# Designing a minibinder against a REP-associated tyrosine transposase

The target is a REP-associated tyrosine transposase from Oscillatoriaceae, or possibly one domain of it. The binding site spans several β-strands, an adjoining helical face and nearby loops.

Target sequence: MPNYRRPHVSGGTYFITQVTYQRVPWLCSDIGKKALREAIAKVREKYPFSIEAFVLLPDHFHGLWTLPPDDPDFSVRLRLIKTYVTKHYGQQLGINRAVSWSRHKRG

Starting 63-residue binder: GKVRLYEVKIPPDDPEEADRIIEELIGRRLRPSLSPEQVERFYSIVKEAVERGEEVIVFKDEQ

Modelled complex:
Amino acid sequence: MPNYRRPHVSGGTYFITQVTYQRVPWLCSDIGKKALREAIAKVREKYPFSIEAFVLLPDHFHGLWTLPPDDPDFSVRLRLIKTYVTKHYGQQLGINRAVSWSRHKRG
Amino acid sequence: GKVRLYEVKIPPDDPEEADRIIEELIGRRLRPSLSPEQVERFYSIVKEAVERGEEVIVFKDEQ
């Protein structure tokens, strides 16, 4: 079975999509924006990348990110951002419920 | 260092202003080194969301 090691984006620039758990529409809220900006800033301290474009919709986002040639692990960056948001903002975002992200099913 | 983020909210109820913002993003704010396919995918995502009446917020690095 082939290993999906890279998205098909040249030059170290990656197109990513992440969806909220059960498509709960929290991403465009003031708290959602704050959580994402804070998580991205925190993760970029250790795992740098450039945001060419980042489109925020109520229940998902798309990112066009450029990673360093010598550190192109976008998956670790995404995991750390998502974990940060859930850990630090999950209860605030969900008002009486935890907030998490959907994951792609591997078949 | 700290990276400043450009942020804009695309109005769901003002299609002329929405078009103006999208055209500025594509024409002046995205890096010229992005491929046409990358730019087209960005355009389609934003345009389709606006046509659905959804809230759209765009961020990008300013440096």

All structures and effects described here are computational predictions, not measurements. Every mutation is in the binder, and each design is compared with the template, the best design so far.

## 1. Ser33Arg and Leu34Met

In a binder loop, Ser33 has no steady contact, while Leu34 packs on target Glu52 and Leu64. What do longer side chains do here?

Result: Predicted binding is much weaker. Arg33 only grazes target Thr13, and Met34 keeps Leu64 but loses Glu52. Binder Gln38 also leaves Leu64, suggesting a poorer local fit.

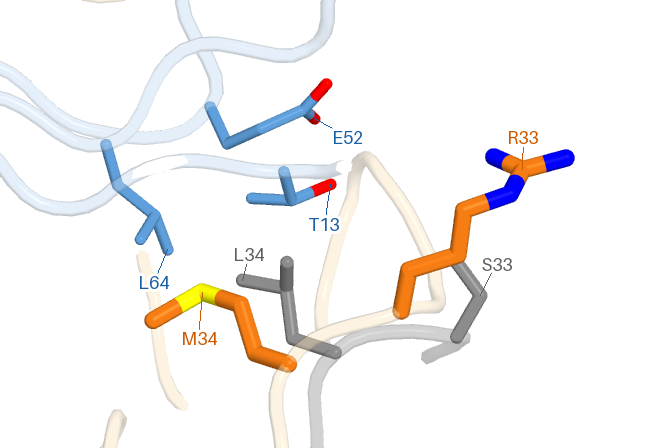
Leu34Met and Ser33Arg near target Thr13, Glu52 and Leu64, with old side chains gray, new ones orange and target residues blue. Here and below, any dashes link polar atoms that lie close in one sampled model; the discussion ignores those that don't recur across predictions.

## 2. Glu7Asp, Leu34Asp and Ile45Met

Glu7, on the first strand, forms salt bridges with target Lys33 and Arg37. Leu34 meets target Glu52 and Leu64, and Ile45, on the second helix, meets Phe15 and His62. How does changing all three play out?

Result: The design falls far behind, with no reliable binding arrangement predicted. Placing Asp34 near acidic target Glu52 is one possible cause.

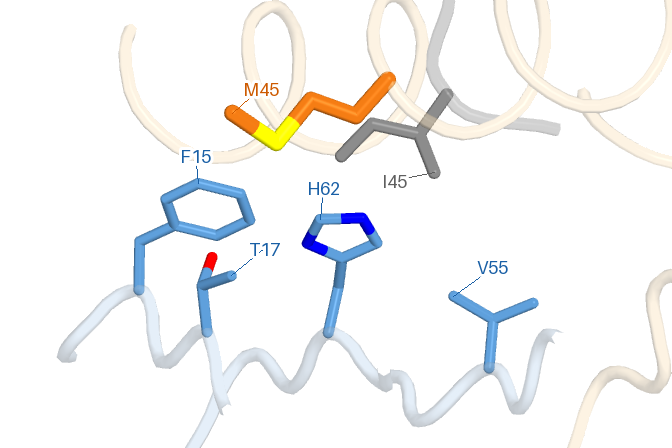
Ile45Met with target Phe15, Thr17, Val55 and His62.

## 3. Arg29Lys, Glu48Ser and Ile57Val

Helical Arg29 and Glu48 make no lasting contact. Ile57, on the second strand, packs on target Cys28 and Lys33 and hydrogen-bonds to Leu56, backbone to backbone. What do these smaller residues bring?

Result: A large predicted loss. Val57 retains every contact and adds packing on target Leu56, while the other two stay uninvolved, so the contacts offer no explanation.

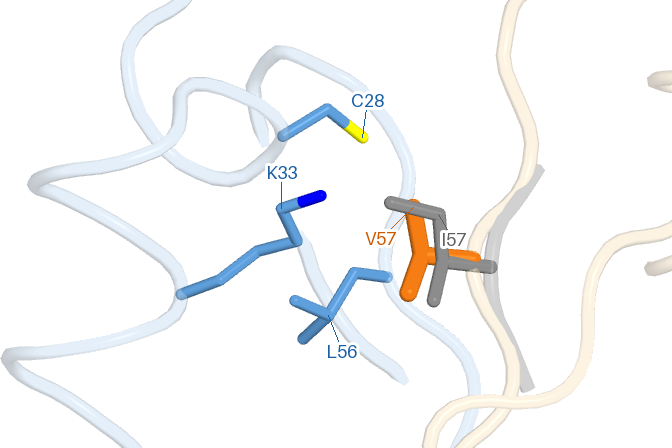
Ile57Val with target Cys28, Lys33 and Leu56.

## 4. Asp13Arg, Val46Ile and Phe59Leu

Loop residue Asp13 has no steady partner, and helical Val46 touches target Val55. Second-strand Phe59 packs on target Lys33, Arg37, Phe54 and Leu56. Can leucine stand in for the ring?

Result: Predicted affinity is far lower. Arg13 remains unpartnered and Ile46 keeps target Val55, but Leu59 no longer reaches Lys33 or Arg37, probably lacking the ring's breadth. Binder Asp61 also loses its backbone pairing with target Ile51.

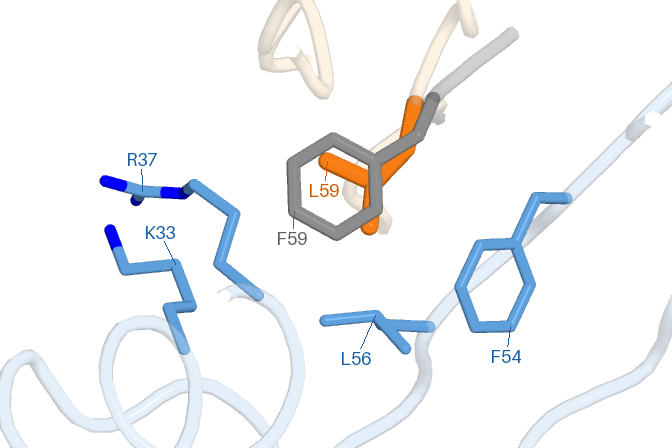
Phe59Leu with target Lys33, Arg37, Phe54 and Leu56.

## 5. Ser33Arg and Phe59Leu

How does mutating unengaged Ser33 combine with replacing Phe59, which bridges the target's helix and strand?

Result: This pair comes out far behind in the prediction. Leu59 again misses target Lys33 and Arg37. Arg33 forms a salt bridge with target Glu52, but binder Arg31 loses its own, so the new bond seems merely a trade.

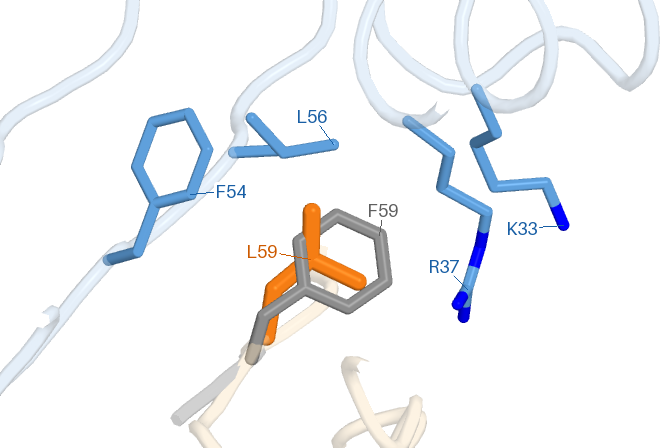
Phe59Leu beside target Lys33, Arg37, Phe54 and Leu56.

## 6. Ile45Val and Ala49Val

On the second helix, Ile45 rests on target Phe15 and His62, and Ala49 brushes Leu57. Does valine suit these places?

Result: Predicted binding is much weaker, and the binder's placement is uncertain. Val45 may reach too little, or Val49 may crowd the target.

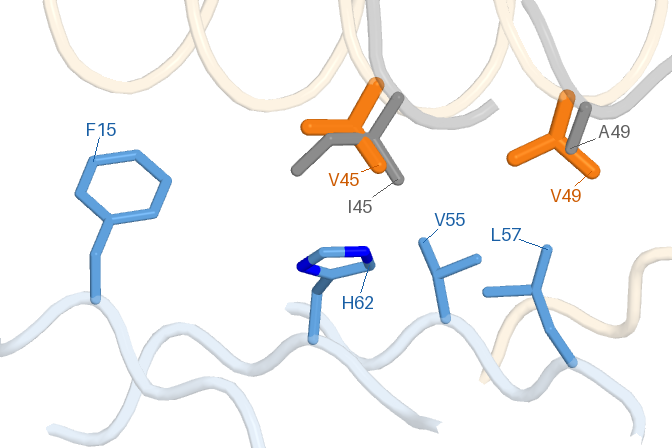
Ile45Val and Ala49Val with target Phe15, Val55, Leu57 and His62.

## 7. Phe42Val and Ala49Arg

Phe42, on the same helix, covers target Ala53 and Val55, while Ala49 skims Leu57. What if one shrinks and the other grows?

Result: The predicted loss is large, and no convincing complex emerges. Lost hydrophobic cover and a bulky charge beside target Leu57 are both plausible causes.

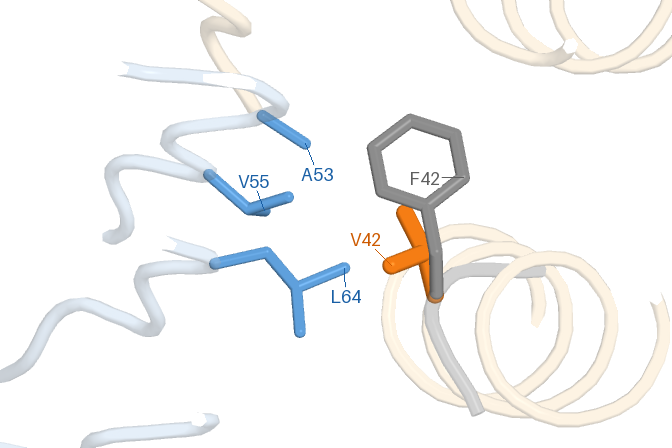
Phe42Val with target Ala53, Val55 and Leu64.

## 8. Gln38Arg and Glu54Gln

Helical Gln38 packs on target Leu64, and loop residue Glu54 lightly touches Leu57 and Pro58. What follows from making the binder more positive?

Result: Predicted affinity drops sharply. Arg38 leaves target Leu64 for Thr13, hydrogen-bonding to its backbone, and Gln54 packs on Leu57. These contacts do not readily explain so large a drop.

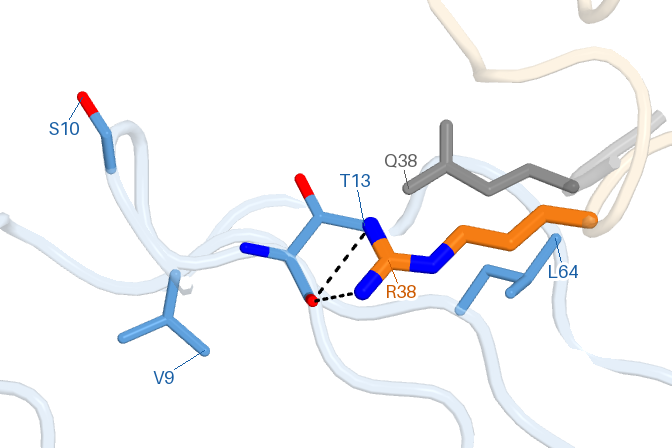
Gln38Arg with target Val9, Ser10, Thr13 and Leu64.

## 9. Leu5Glu, Glu54Tyr and Phe59Ile

First-strand Leu5 lies against target Arg37, Glu54 grazes Leu57 and Pro58, and Phe59 spans Lys33, Arg37, Phe54 and Leu56. What happens when charge and aromatic bulk are redistributed?

Result: The design lands far behind in the prediction. Glu5 forms a salt bridge with target Arg37 and Tyr54 packs on Leu57 and Pro58, but Ile59 retains only Phe54. The missing ring likely outweighs the additions.

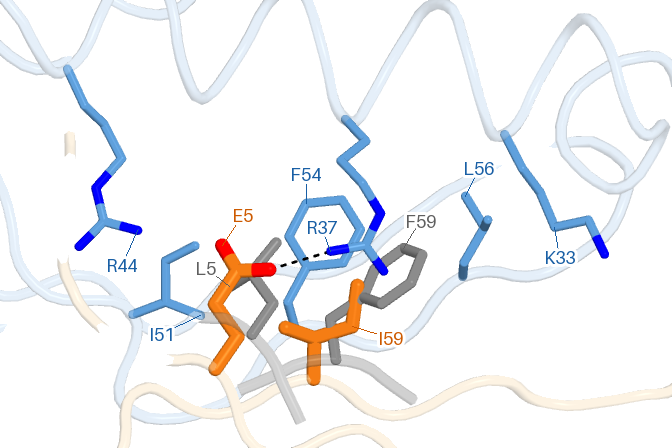
Phe59Ile and Leu5Glu with target Lys33, Arg37, Arg44, Ile51, Phe54 and Leu56.

## 10. Glu7Asp, Leu30Phe and Arg31Asp

Glu7 pairs with target Lys33 and Arg37. In the loop, Leu30 brushes target Glu52 and Ala53, and Arg31 forms a salt bridge with Glu52. How do a shorter acid, a ring and a reversed charge fare?

Result: Predicted binding is far weaker, with no dependable docked position. Asp31 may repel target Glu52, and Asp7 may fall short of its partners.

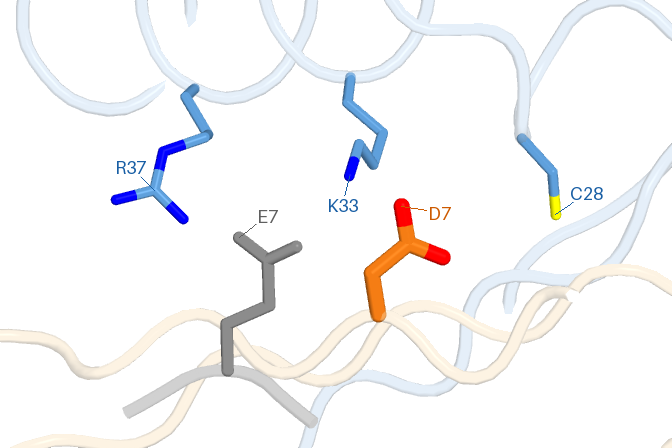
Glu7Asp, overlaid on the template's pose, with target Cys28, Lys33 and Arg37.

## 11. Val58Ala and Phe59His

Val58 just touches target Phe54, which Phe59 packs on along with Lys33, Arg37 and Leu56. Will alanine and a different ring serve?

Result: Predicted affinity is much lower, and the model cannot place the binder reliably. Histidine may be too polar here, or alanine may destabilize the strand.

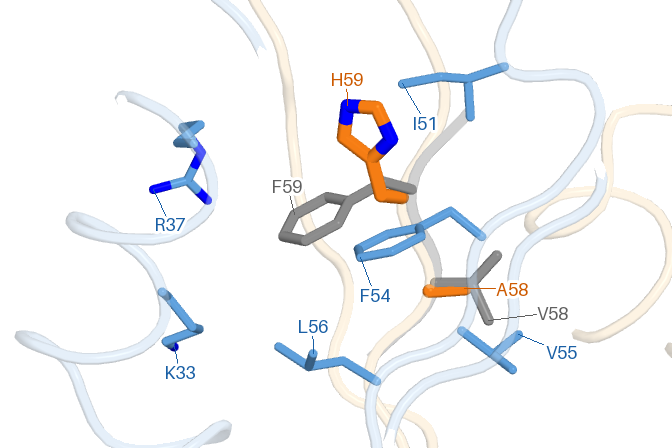
Phe59His and Val58Ala with target Lys33, Arg37, Ile51, Phe54, Val55 and Leu56.

## 12. Leu34His and Phe42Val

Leu34 contacts target Glu52 and Leu64, and Phe42 contacts Ala53 and Val55. What comes of a polar ring at 34 and a smaller residue at 42?

Result: A large predicted loss. His34 hydrogen-bonds to target Glu52 but leaves Leu64, and binder Arg31 loses its salt bridge. Val42 shifts to target Phe15 and Leu64, probably leaving its former patch poorly covered.

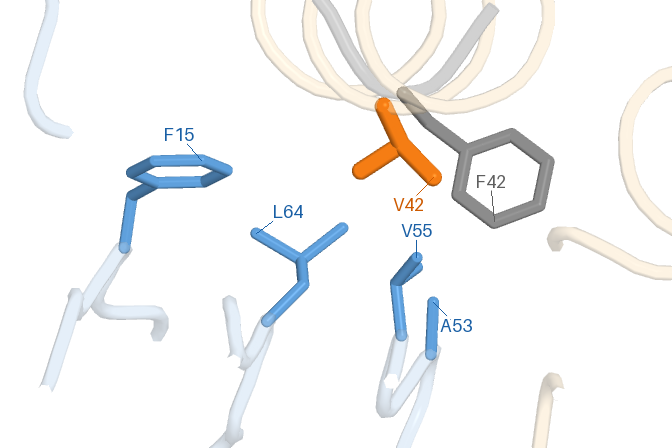
Phe42Val with target Phe15, Ala53, Val55 and Leu64.

## 13. Ala49Gly, Glu55Pro and Lys60Met

Ala49 brushes target Leu57, loop residue Glu55 packs on Cys28, and second-strand Lys60 skims Ile51, Glu52 and Ala53. What do glycine and two nonpolar residues do?

Result: The design comes out ahead in the prediction and becomes the template. Gly49 still only grazes target Leu57, but Pro55 adds Pro58 and Met60 packs on Ala53. Binder Leu5, Glu54 and Ile57 also gain packing. Proline may steady the loop and methionine may suit the nonpolar surface, though no mutation is tested alone.

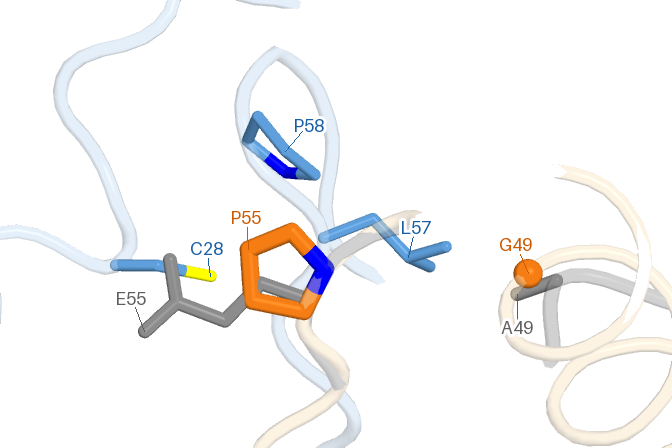
Glu55Pro and Ala49Gly with target Cys28, Leu57 and Pro58.

## 14. Tyr43Arg and Ile57Val

Helical Tyr43 has no steady contact, while Ile57 now packs on target Cys28, Lys33 and Leu56. How does this pair fare on the new template?

Result: Predicted binding is stronger, and both mutations carry forward. Arg43 has no stable partner, Val57 keeps its contacts, and binder Val58 gains target Val55. The strand may sit more snugly, but Ile57Val also appears in the losing design 3, so context seems to matter.

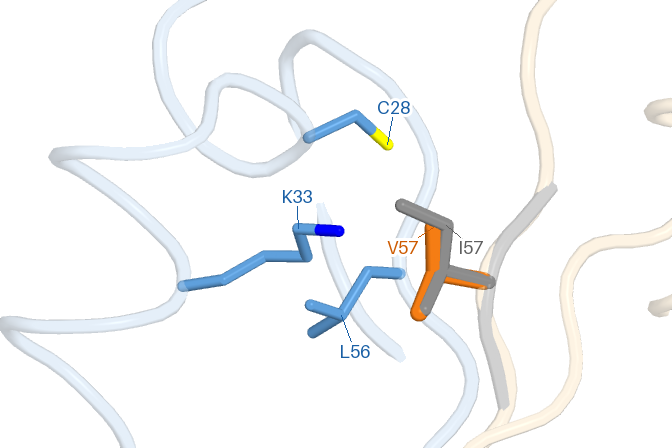
Ile57Val beside target Cys28, Lys33 and Leu56.

## 15. Arg29Gln, Ser33Arg and Glu51Lys

None of these binder residues, two in helices and one in a loop, holds a steady contact. Does changing their charges matter?

Result: Predicted affinity is lower, and the template stands. Gln29 and Lys51 remain unengaged. As in design 5, Arg33 takes target Glu52 from binder Arg31. Binder Leu34 and Val58 lose packing, which may account for the decline.

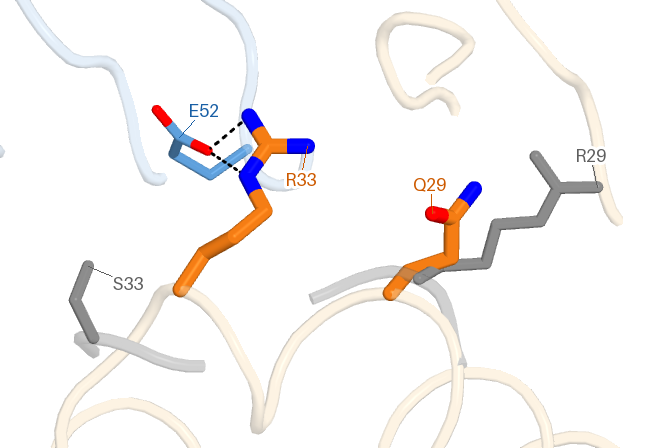
Ser33Arg and Arg29Gln with target Glu52.

## 16. Leu5Phe and Phe42Leu

Leu5 packs on target Arg37 and Ile51 and has a backbone hydrogen bond with Arg37. Phe42 covers target Ala53 and Val55. What if the two swap side chains?

Result: The swap comes out behind in the prediction. Phe5 adds target Ile40 but loses the hydrogen bond, and Leu42 loses Val55, suggesting the ring is more useful at 42.

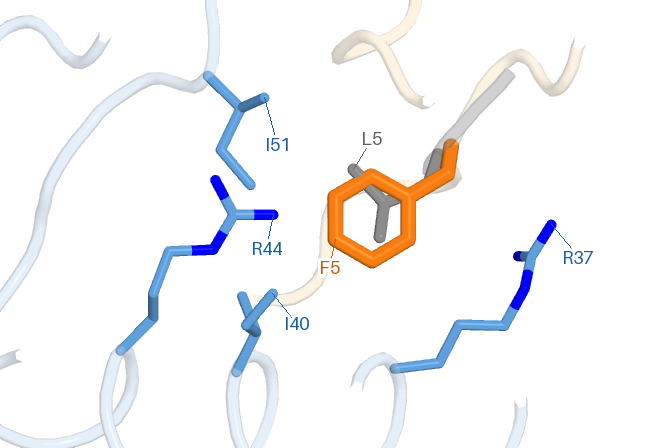
Leu5Phe with target Arg37, Ile40, Arg44 and Ile51.

## What the predictions favor

Design 14 is the best overall, carrying Tyr43Arg, Ala49Gly, Glu55Pro, Ile57Val and Lys60Met.

Final sequence: GKVRLYEVKIPPDDPEEADRIIEELIGRRLRPSLSPEQVERFRSIVKEGVERGEPVVVFMDEQ

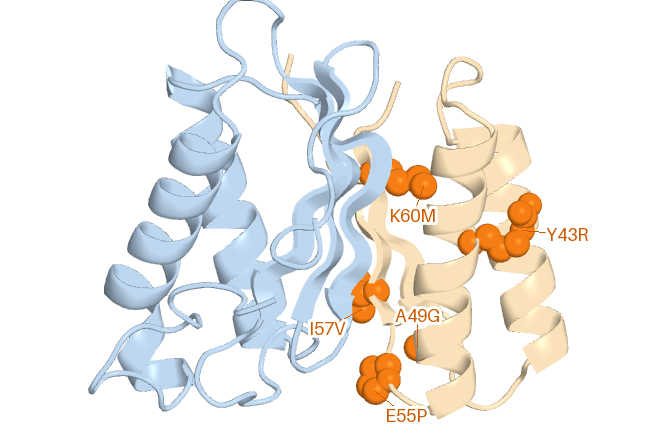
The final complex, with the target pale blue, the binder pale orange and mutated side chains as orange spheres.

The predictions favor a binder strand whose residues 57, 59 and 61 pair backbones with target Leu56, Phe54 and Ile51. Phenylalanine at 59 also reaches the target's helix, while nonpolar Pro55 and Met60 add packing on either side. On the binder's second helix, Phe42, Ile45 and Val46 cover the largely hydrophobic target patch of Phe15, Ala53, Val55 and His62, with Leu34 on nearby Leu64.

Complementary charges surround this core: binder Glu7 faces target Lys33 and Arg37, binder Arg31 faces Glu52, and binder Asp61 faces Arg44.

Because mutations come in groups, individual blame is tentative. Still, the predictions argue against removing the phenylalanine at binder position 42 or 59, placing acids near target Glu52, enlarging residue 49, or adding arginine at 33. A new salt bridge seems a poor exchange for lost packing.